Researcher: The target is integration host factor, with this sequence: MTKAELIEKVYEGADGLTKKQTADLVDSVFAALSDAVRSGNRFTYPGFGTFTVKDRAARDGRNPRTGDAIKIPSSRTVSFKPAPKFKDTLGKPKKPAGKKAPAAPKKK

The starting minibinder is: SSEMLRFMRTMSGFMRRMVQVVTEEMGDEIDEEEFEGIFEEFEEVINNVDEDDEKQEERLMKVFEKMMSKFFEIMLKFYDYMNNQ

Predicted starting complex, target first:
């Protein structure tokens, strides 16, 4: 599967997103993943948030029930903390949204 | 706040769709059920949030962070899968 195929499949099932917004989101995810792999522990994407990867090496331990020596396998977890401006990264329409218009008159 | 809720709904939908597509590609290597459980909790909380209730807003943010964390756990597995193809 290519990134382009992924974007197409995600767009087909995602409501409320344009194809460009979908592509931008997918690109942002892959950029964050690439940074995590390269750095090995932490990556930050401006306007989106911070991810922390914790790798735990395989090690010796003890079974807490029996006290027997055991091998603890390696593991990996990810945590995410959203940036304060996280909400602004996705939903900006290509209107004069940089200036908040007053409450627009409702056309009913 | 209404813009934040709309954004969170859009992001949650995007993440869910991404997990679905990745699961179709990788099969049983992905624990989709855990993500779906978190997504269902998120949907319950966001659909019942009261803007005057700080506890509900805090719960919403906590569930969203949990959903994001699990999402990226899955995406990291997928990234390794694609790079080893």
């Amino acid at each position: 599967m290519t990134k382009a195929e992924l974007i197409e499949k995600v767009y087909e099932g995602a409501d409320g997103l344009t194809k460009k917004q979908t592509a931008d989101l997918v690109d942002s995810v892959f950029a964050a993943l690439s940074d995590a792999v390269r750095s090995g522990n932490r990556f930050t994407y401006p306007g989106f948030g911070t991810f922390t990867v914790k790798d735990r090496a395989a090690r010796d331990g003890r079974n807490p029930r029996t006290g027997d020596a055991i091998k603890i396998p390696s593991s990996r977890t990810v945590s995410f903390k959203p940036a304060p401006k996280f909400k602004d990264t996705l939903g900006k329409p290509k209107k004069p949204a940089g200036k908040k218009a007053p409450a627009a008159p409702k056309k009913k | 706040s209404s813009e934040m809720l709309r954004f969170m709904r859009t992001m949650s939908g995007f993440m869910r769709r991404m997990v679905q597509v990745v699961t179709e590609e990788m099969g049983d290597e992905i624990d989709e059920e855990e993500f779906e459980g978190i997504f269902e909790e998120f949907e319950e909380v966001i659909n019942n949030v009261d803007e005057d209730d700080e506890k509900q807003e805090e719960r919403l943010m906590k569930v969203f962070e949990k959903m994001m964390s699990k999402f990226f756990e899955i995406m990291l597995k997928f990234y390794d899968y694609m790079n080893n193809q």

Modeller: All the structures and binding effects here come from computation, not measurement.

Researcher: Does mutating the binder's glutamate 73 to threonine disrupt association with the target?

Modeller: No, it is predicted to promote association. Both side chains, on binder helix 3, rest against target Thr77, but threonine also hydrogen-bonds to the backbone of target Val78. A short side chain with a hydroxyl probably suits this strand. This candidate becomes the baseline, on which further mutations are made.

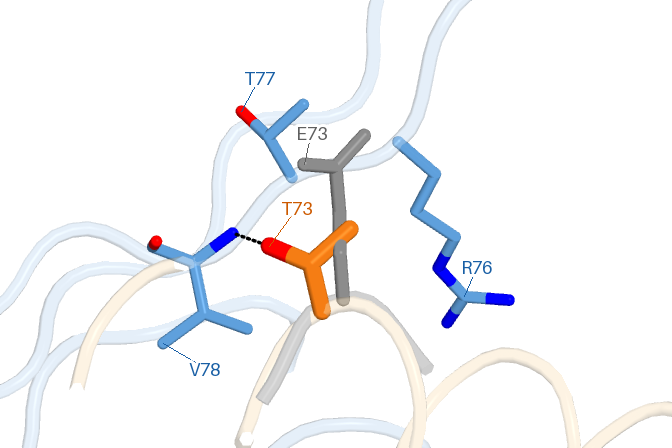
Glutamate 73 to threonine, with the old side chain gray, the new one orange, and target Arg76, Thr77 and Val78 blue. In every panel, a dashed line is a polar contact in that particular model; the text counts only contacts that most of the models share.

Researcher: Does a candidate with serine 1 to methionine, valine 21 to leucine and phenylalanine 78 to histidine retain less affinity than the baseline?

Modeller: Yes, it is predicted to retain less. Binder Met1 finds no steady partner, and Leu21 trades target Met1 for Val10. The more polar His78 loses phenylalanine's packing on target Leu6 and Phe30, and the salt bridge from binder Asp80 to target Arg76 also goes. No single mutation can be blamed, and none is kept.

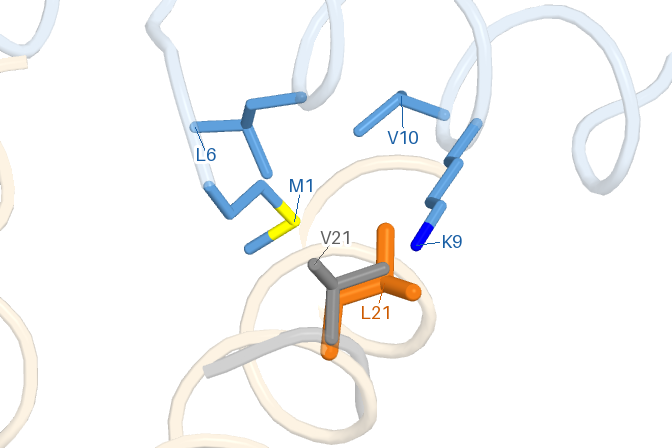
Valine 21 to leucine, beside target Met1, Leu6, Lys9 and Val10.

Researcher: What is the effect of phenylalanine 78 to tyrosine on binding?

Modeller: Neutral, by prediction. The ring stays against target Phe30 and exchanges target Leu6 for Met1. Keeping a six-membered aromatic ring may be enough here, so the baseline retains its phenylalanine.

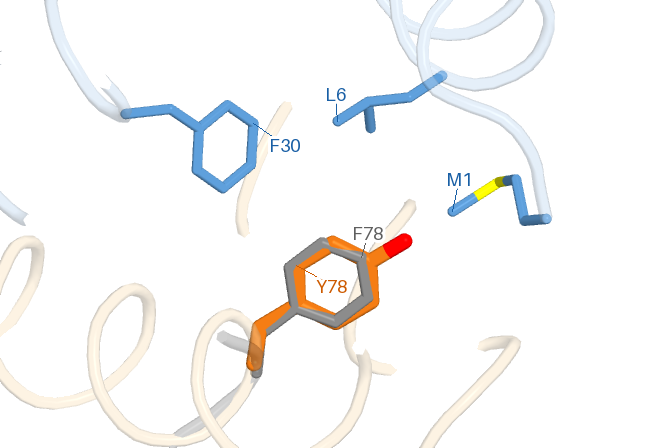
Phenylalanine 78 to tyrosine, with target Met1, Leu6 and Phe30.

Researcher: So if I introduce glutamate 25 to valine, glutamate 57 to glutamine and threonine 73 to methionine, does binding go down?

Modeller: Yes, predicted binding drops, and the baseline stands. Binder Val25 still meets target Met1, and Gln57 still only grazes the target around Gly91. Binder Met73 lies against target Val78 but loses the backbone hydrogen bond, a plausible cause that this candidate does not isolate.

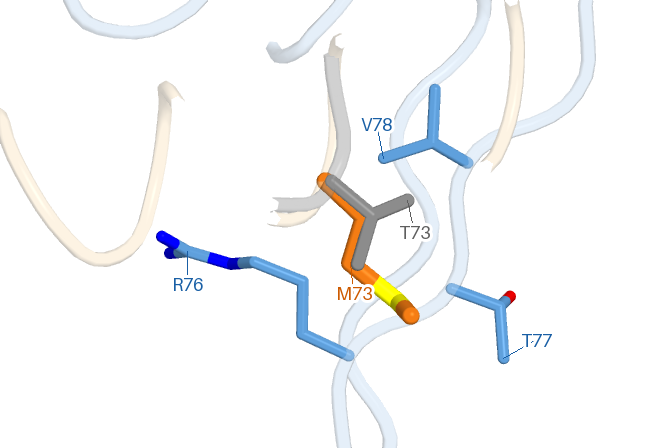
Threonine 73 to methionine, beside target Arg76, Thr77 and Val78.

Researcher: What happens to affinity with aspartate 80 to asparagine?

Modeller: Computed affinity holds steady. The uncharged amide gives up the salt bridge to target Arg76 and merely brushes it. That bridge seems to contribute little, though aspartate stays in the baseline.

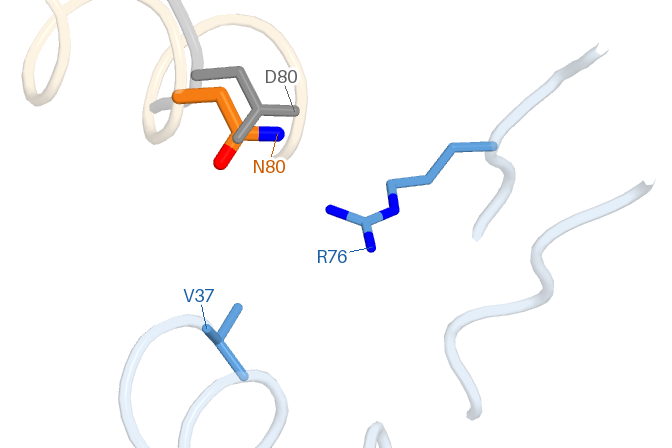
Aspartate 80 to asparagine, with target Val37 and Arg76.

Researcher: Does leucine 5 to valine disrupt association?

Modeller: No, modelled association is unaffected. This helix 1 leucine only skims target Leu90, so the shorter valine probably has little to lose. Binder Met4 picks up target Lys87, but the baseline is unchanged.

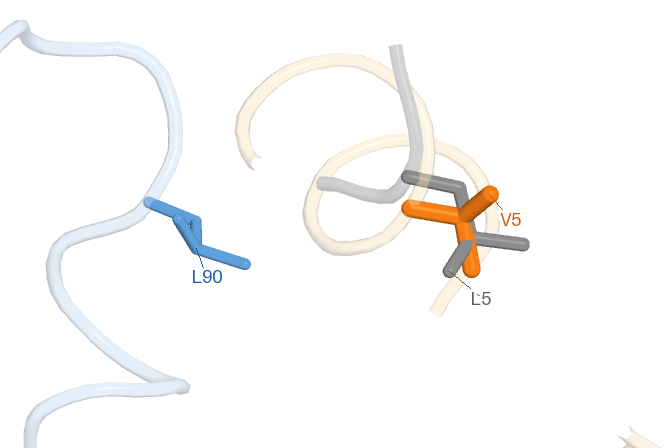
Leucine 5 to valine, near target Leu90.

Researcher: Does the tyrosine 79 to phenylalanine candidate retain less affinity?

Modeller: No, it is expected to retain about the same. Tyrosine lies along target Phe30, Leu33 and Ser34, while phenylalanine, lacking the hydroxyl, keeps only Phe30. The extra reach appears dispensable, but removing it brings no gain, so tyrosine stays.

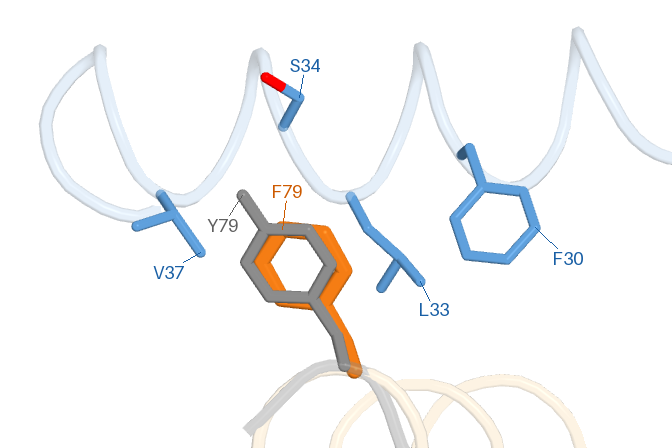
Tyrosine 79 to phenylalanine, with target Phe30, Leu33, Ser34 and Val37.

Researcher: How does serine 69 to phenylalanine affect binding?

Modeller: Negatively, in the prediction. Serine, on helix 3, hydrogen-bonds to the backbone of target Phe80. Phenylalanine loses that bond, the binder shifts, and its Met61 parts from target Pro82, Phe86 and Lys87. The ring is probably too bulky this close to the strand, and serine stays.

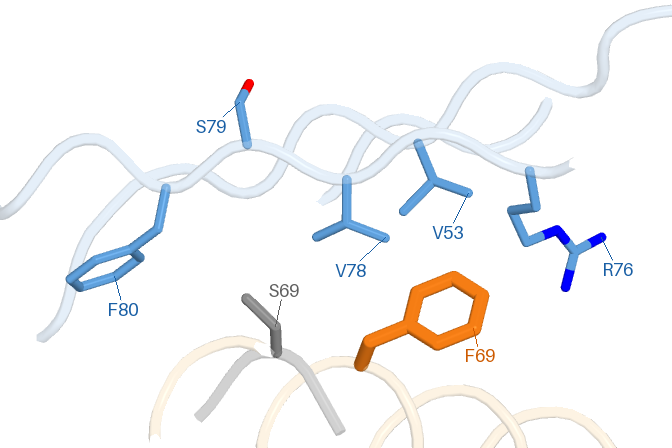
Serine 69 to phenylalanine, with target Arg76, Val78, Ser79 and Phe80.

Researcher: If I introduce phenylalanine 72 to methionine, does binding go down?

Modeller: No, predicted binding goes up. Methionine keeps the contacts with target Val29, Phe51 and Val78 and adds Leu33, while binder Phe64 gains target Phe48. A flexible hydrophobic chain may fit between the target's helix and strands better than a rigid ring. Met72 joins Thr73 in the baseline.

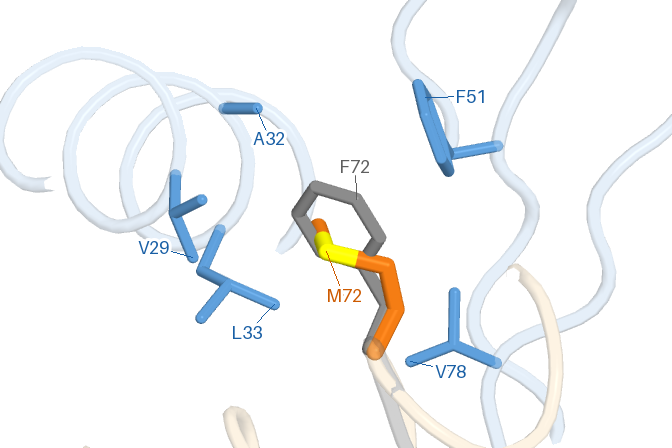
Phenylalanine 72 to methionine, among target Val29, Leu33, Phe51 and Val78.

Researcher: What happens to affinity with aspartate 52 to phenylalanine?

Modeller: Modelled affinity stays level. The aspartate, in a binder loop, has no stable target contact, whereas phenylalanine reaches target Pro93 and Lys95. Those new contacts bring no evident benefit, so this candidate is set aside.

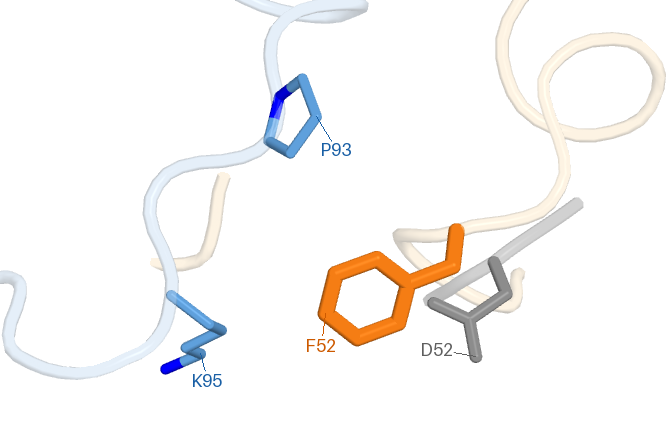
Aspartate 52 to phenylalanine, near target Pro93 and Lys95, with the old binder overlaid on the new pose.

Researcher: Does glutamate 65 to glutamine disrupt association?

Modeller: No, association is predicted to be unaffected. Both side chains sit against target Phe80 and Pro82, and glutamine adds a hydrogen bond to the Phe80 backbone. That bond may only repay the cost of shedding water. The baseline keeps glutamate.

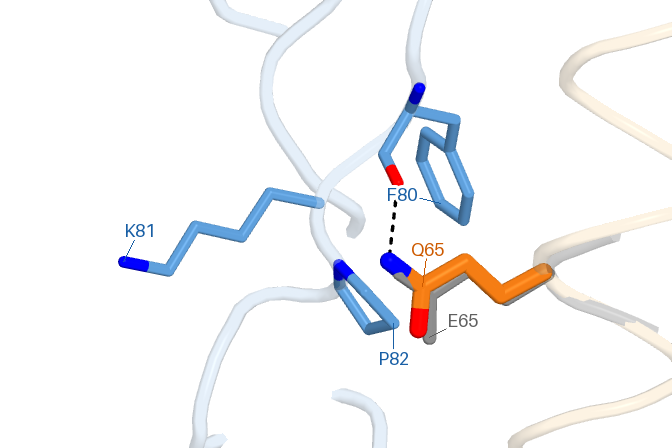
Glutamate 65 to glutamine, beside target Phe80, Lys81 and Pro82.

Researcher: Does the phenylalanine 14 to leucine candidate retain less affinity?

Modeller: Yes, its computed affinity is lower. From helix 1, phenylalanine spans target Val10, Leu17, Leu25, Val26 and Val29, while leucine reaches only Leu25. This hydrophobic hollow seems to need the larger side chain, which stays.

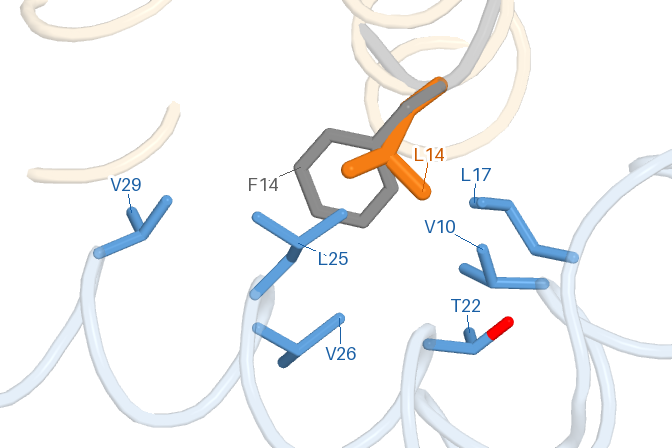
Phenylalanine 14 to leucine, among target Val10, Leu17, Leu25, Val26 and Val29.

Researcher: What is the effect of phenylalanine 71 to alanine?

Modeller: Negative, as modelled. The helix 3 ring covers target Val29, which alanine's methyl group does not reach. Binder Met18 picks up that valine, but apparently cannot make up for the missing bulk. Phe71 remains in the baseline.

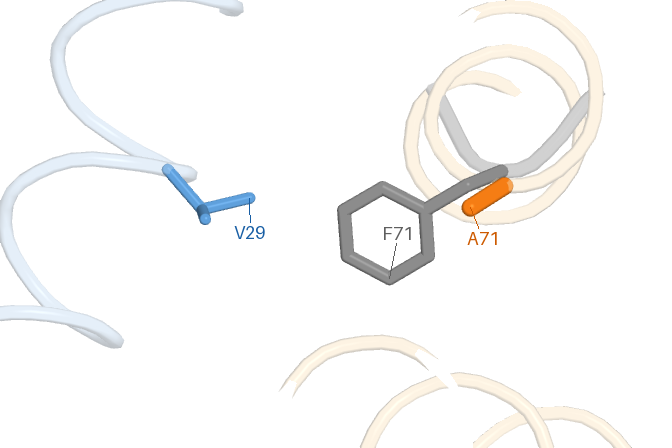
Phenylalanine 71 to alanine, beside target Val29.

Researcher: So if I introduce serine 69 to isoleucine, does binding go down?

Modeller: Yes, predicted binding drops sharply, so serine stays. Isoleucine touches target Val78 and Ser79 but forfeits the bond to the Phe80 backbone. Binder Met72 also loses target Val29, and binder Thr73 loses target Thr77. As with phenylalanine, nonpolar bulk seems a poor substitute for a small hydrogen-bonding group.

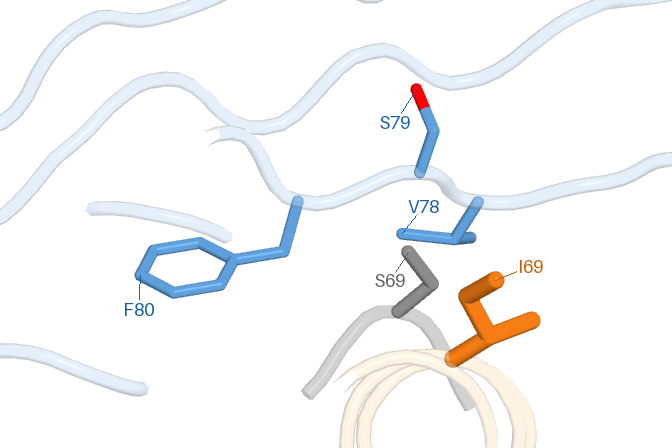
Serine 69 to isoleucine, against target Val78, Ser79 and Phe80.

Researcher: What happens to affinity with phenylalanine 14 to glycine, glutamate 25 to alanine and leucine 76 to tyrosine?

Modeller: Predicted affinity falls, and none of them is kept. Binder Tyr76 adds packing on target Val37 and a hydrogen bond to target Arg76. However, binder Gly14 all but empties the hydrophobic hollow, and Ala25 hardly reaches target Met1. The earlier leucine result points to the loss of binder Phe14, though these effects cannot be separated.

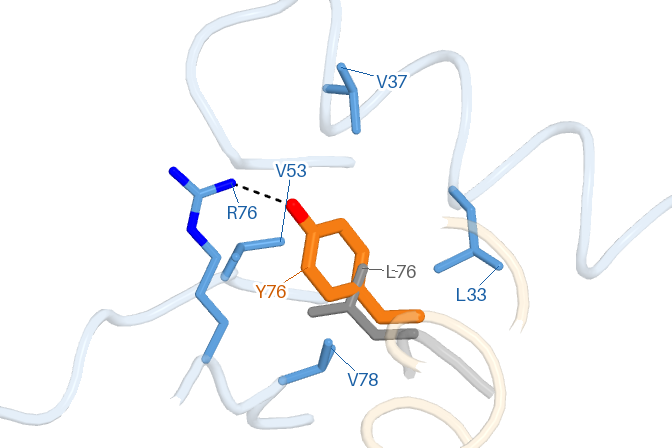
Leucine 76 to tyrosine, among target Leu33, Val37, Val53, Arg76 and Val78.

Researcher: Does methionine 61 to phenylalanine disrupt association?

Modeller: Yes, association is predicted to weaken. The ring keeps target Phe86 and Lys87 but swaps Pro82 for Leu90, and binder Phe64 loses target Phe48. Methionine probably follows this surface more easily, and it stays.

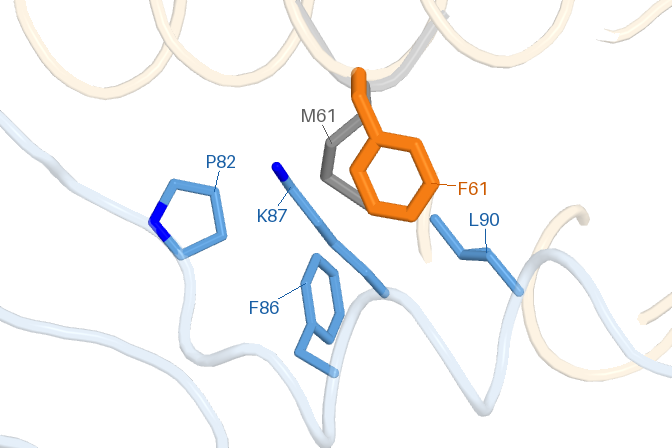
Methionine 61 to phenylalanine, with target Pro82, Phe86, Lys87 and Leu90.

Researcher: Does combining aspartate 52 to phenylalanine, tyrosine 79 to glutamine and aspartate 80 to glutamate leave less affinity than the baseline has?

Modeller: No, that candidate is predicted to hold more, and it becomes the baseline. Where tyrosine rests on target Ser34, Gln79 hydrogen-bonds to it and to the backbone of target Phe30, against which it also packs. Binder Glu80 preserves the salt bridge to target Arg76, and binder Phe52 has no steady contact here. Glutamine's amide, both donor and acceptor, is a plausible source of the gain, but no candidate tests it alone.

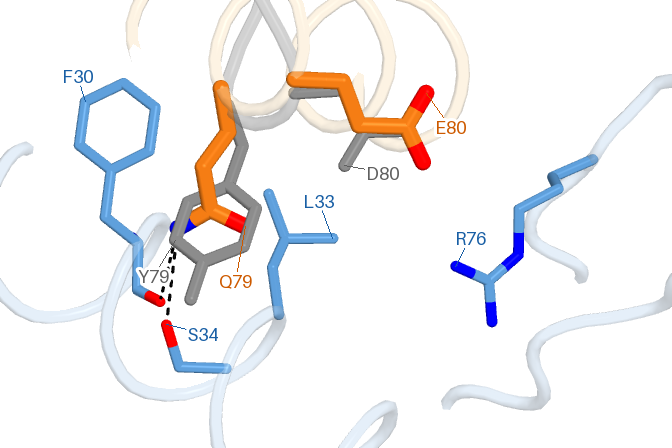
Tyrosine 79 to glutamine and aspartate 80 to glutamate, with target Phe30, Leu33, Ser34 and Arg76.

Researcher: What is the effect of threonine 10 to isoleucine, glycine 37 to arginine and glutamate 58 to aspartate together?

Modeller: Neutral, by prediction. Isoleucine leans on target Leu17 just as threonine does, and binder positions 37 and 58 have no steady target partner before or after. None is carried forward.

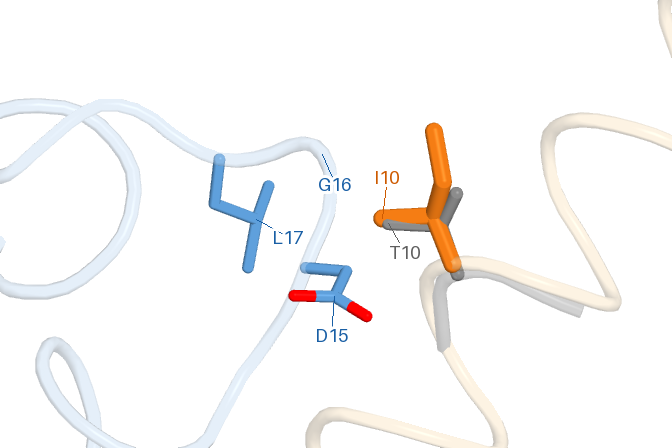
Threonine 10 to isoleucine, near target Asp15, Gly16 and Leu17.

Researcher: If I introduce threonine 73 to glutamate, does binding go down?

Modeller: Yes, computed binding drops steeply. Restoring the starting residue keeps contact with target Thr77 but removes the hydrogen bond to the Val78 backbone. That supports the inference that this bond matters, and threonine stays.

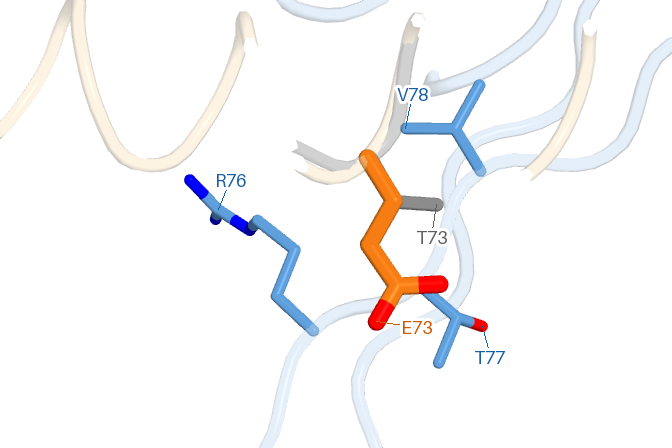
Threonine 73 to glutamate, beside target Arg76, Thr77 and Val78.

Researcher: Which design is best overall?

Modeller: The one combining aspartate 52 to phenylalanine, phenylalanine 72 to methionine, glutamate 73 to threonine, tyrosine 79 to glutamine and aspartate 80 to glutamate. It is predicted to bind far better than the starting design, with a confidently modelled interface.

Its sequence is: SSEMLRFMRTMSGFMRRMVQVVTEEMGDEIDEEEFEGIFEEFEEVINNVDEFDEKQEERLMKVFEKMMSKFMTIMLKFQEYMNNQ

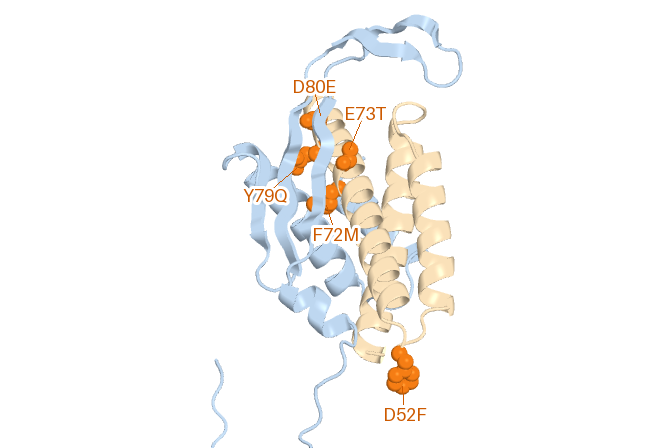
The final complex, with the target pale blue, the binder pale orange and side chains that differ from the start as orange spheres.

Researcher: What does this target want from a binder?

Modeller: The predictions favor a hydrophobic face on binder helices 1 and 3. Large aromatic side chains suit binder position 14, in the hollow around target Leu25, and position 71, over target Val29. Flexible methionine does better than phenylalanine at binder position 61, beside target Pro82, and at position 72, between the target's helix and strands.

They also favor small hydroxyl side chains along the target's strand, with binder Ser69 and Thr73 bonding to the backbones of target Phe80 and Val78. Binder Gln79, bonding to the target's helix, is favored in the company of Phe52 and Glu80.

The changes to avoid, by these predictions, are shrinking the aromatic anchors, replacing those methionines with phenylalanine, and putting larger side chains that lose the backbone bonds at binder positions 69 and 73.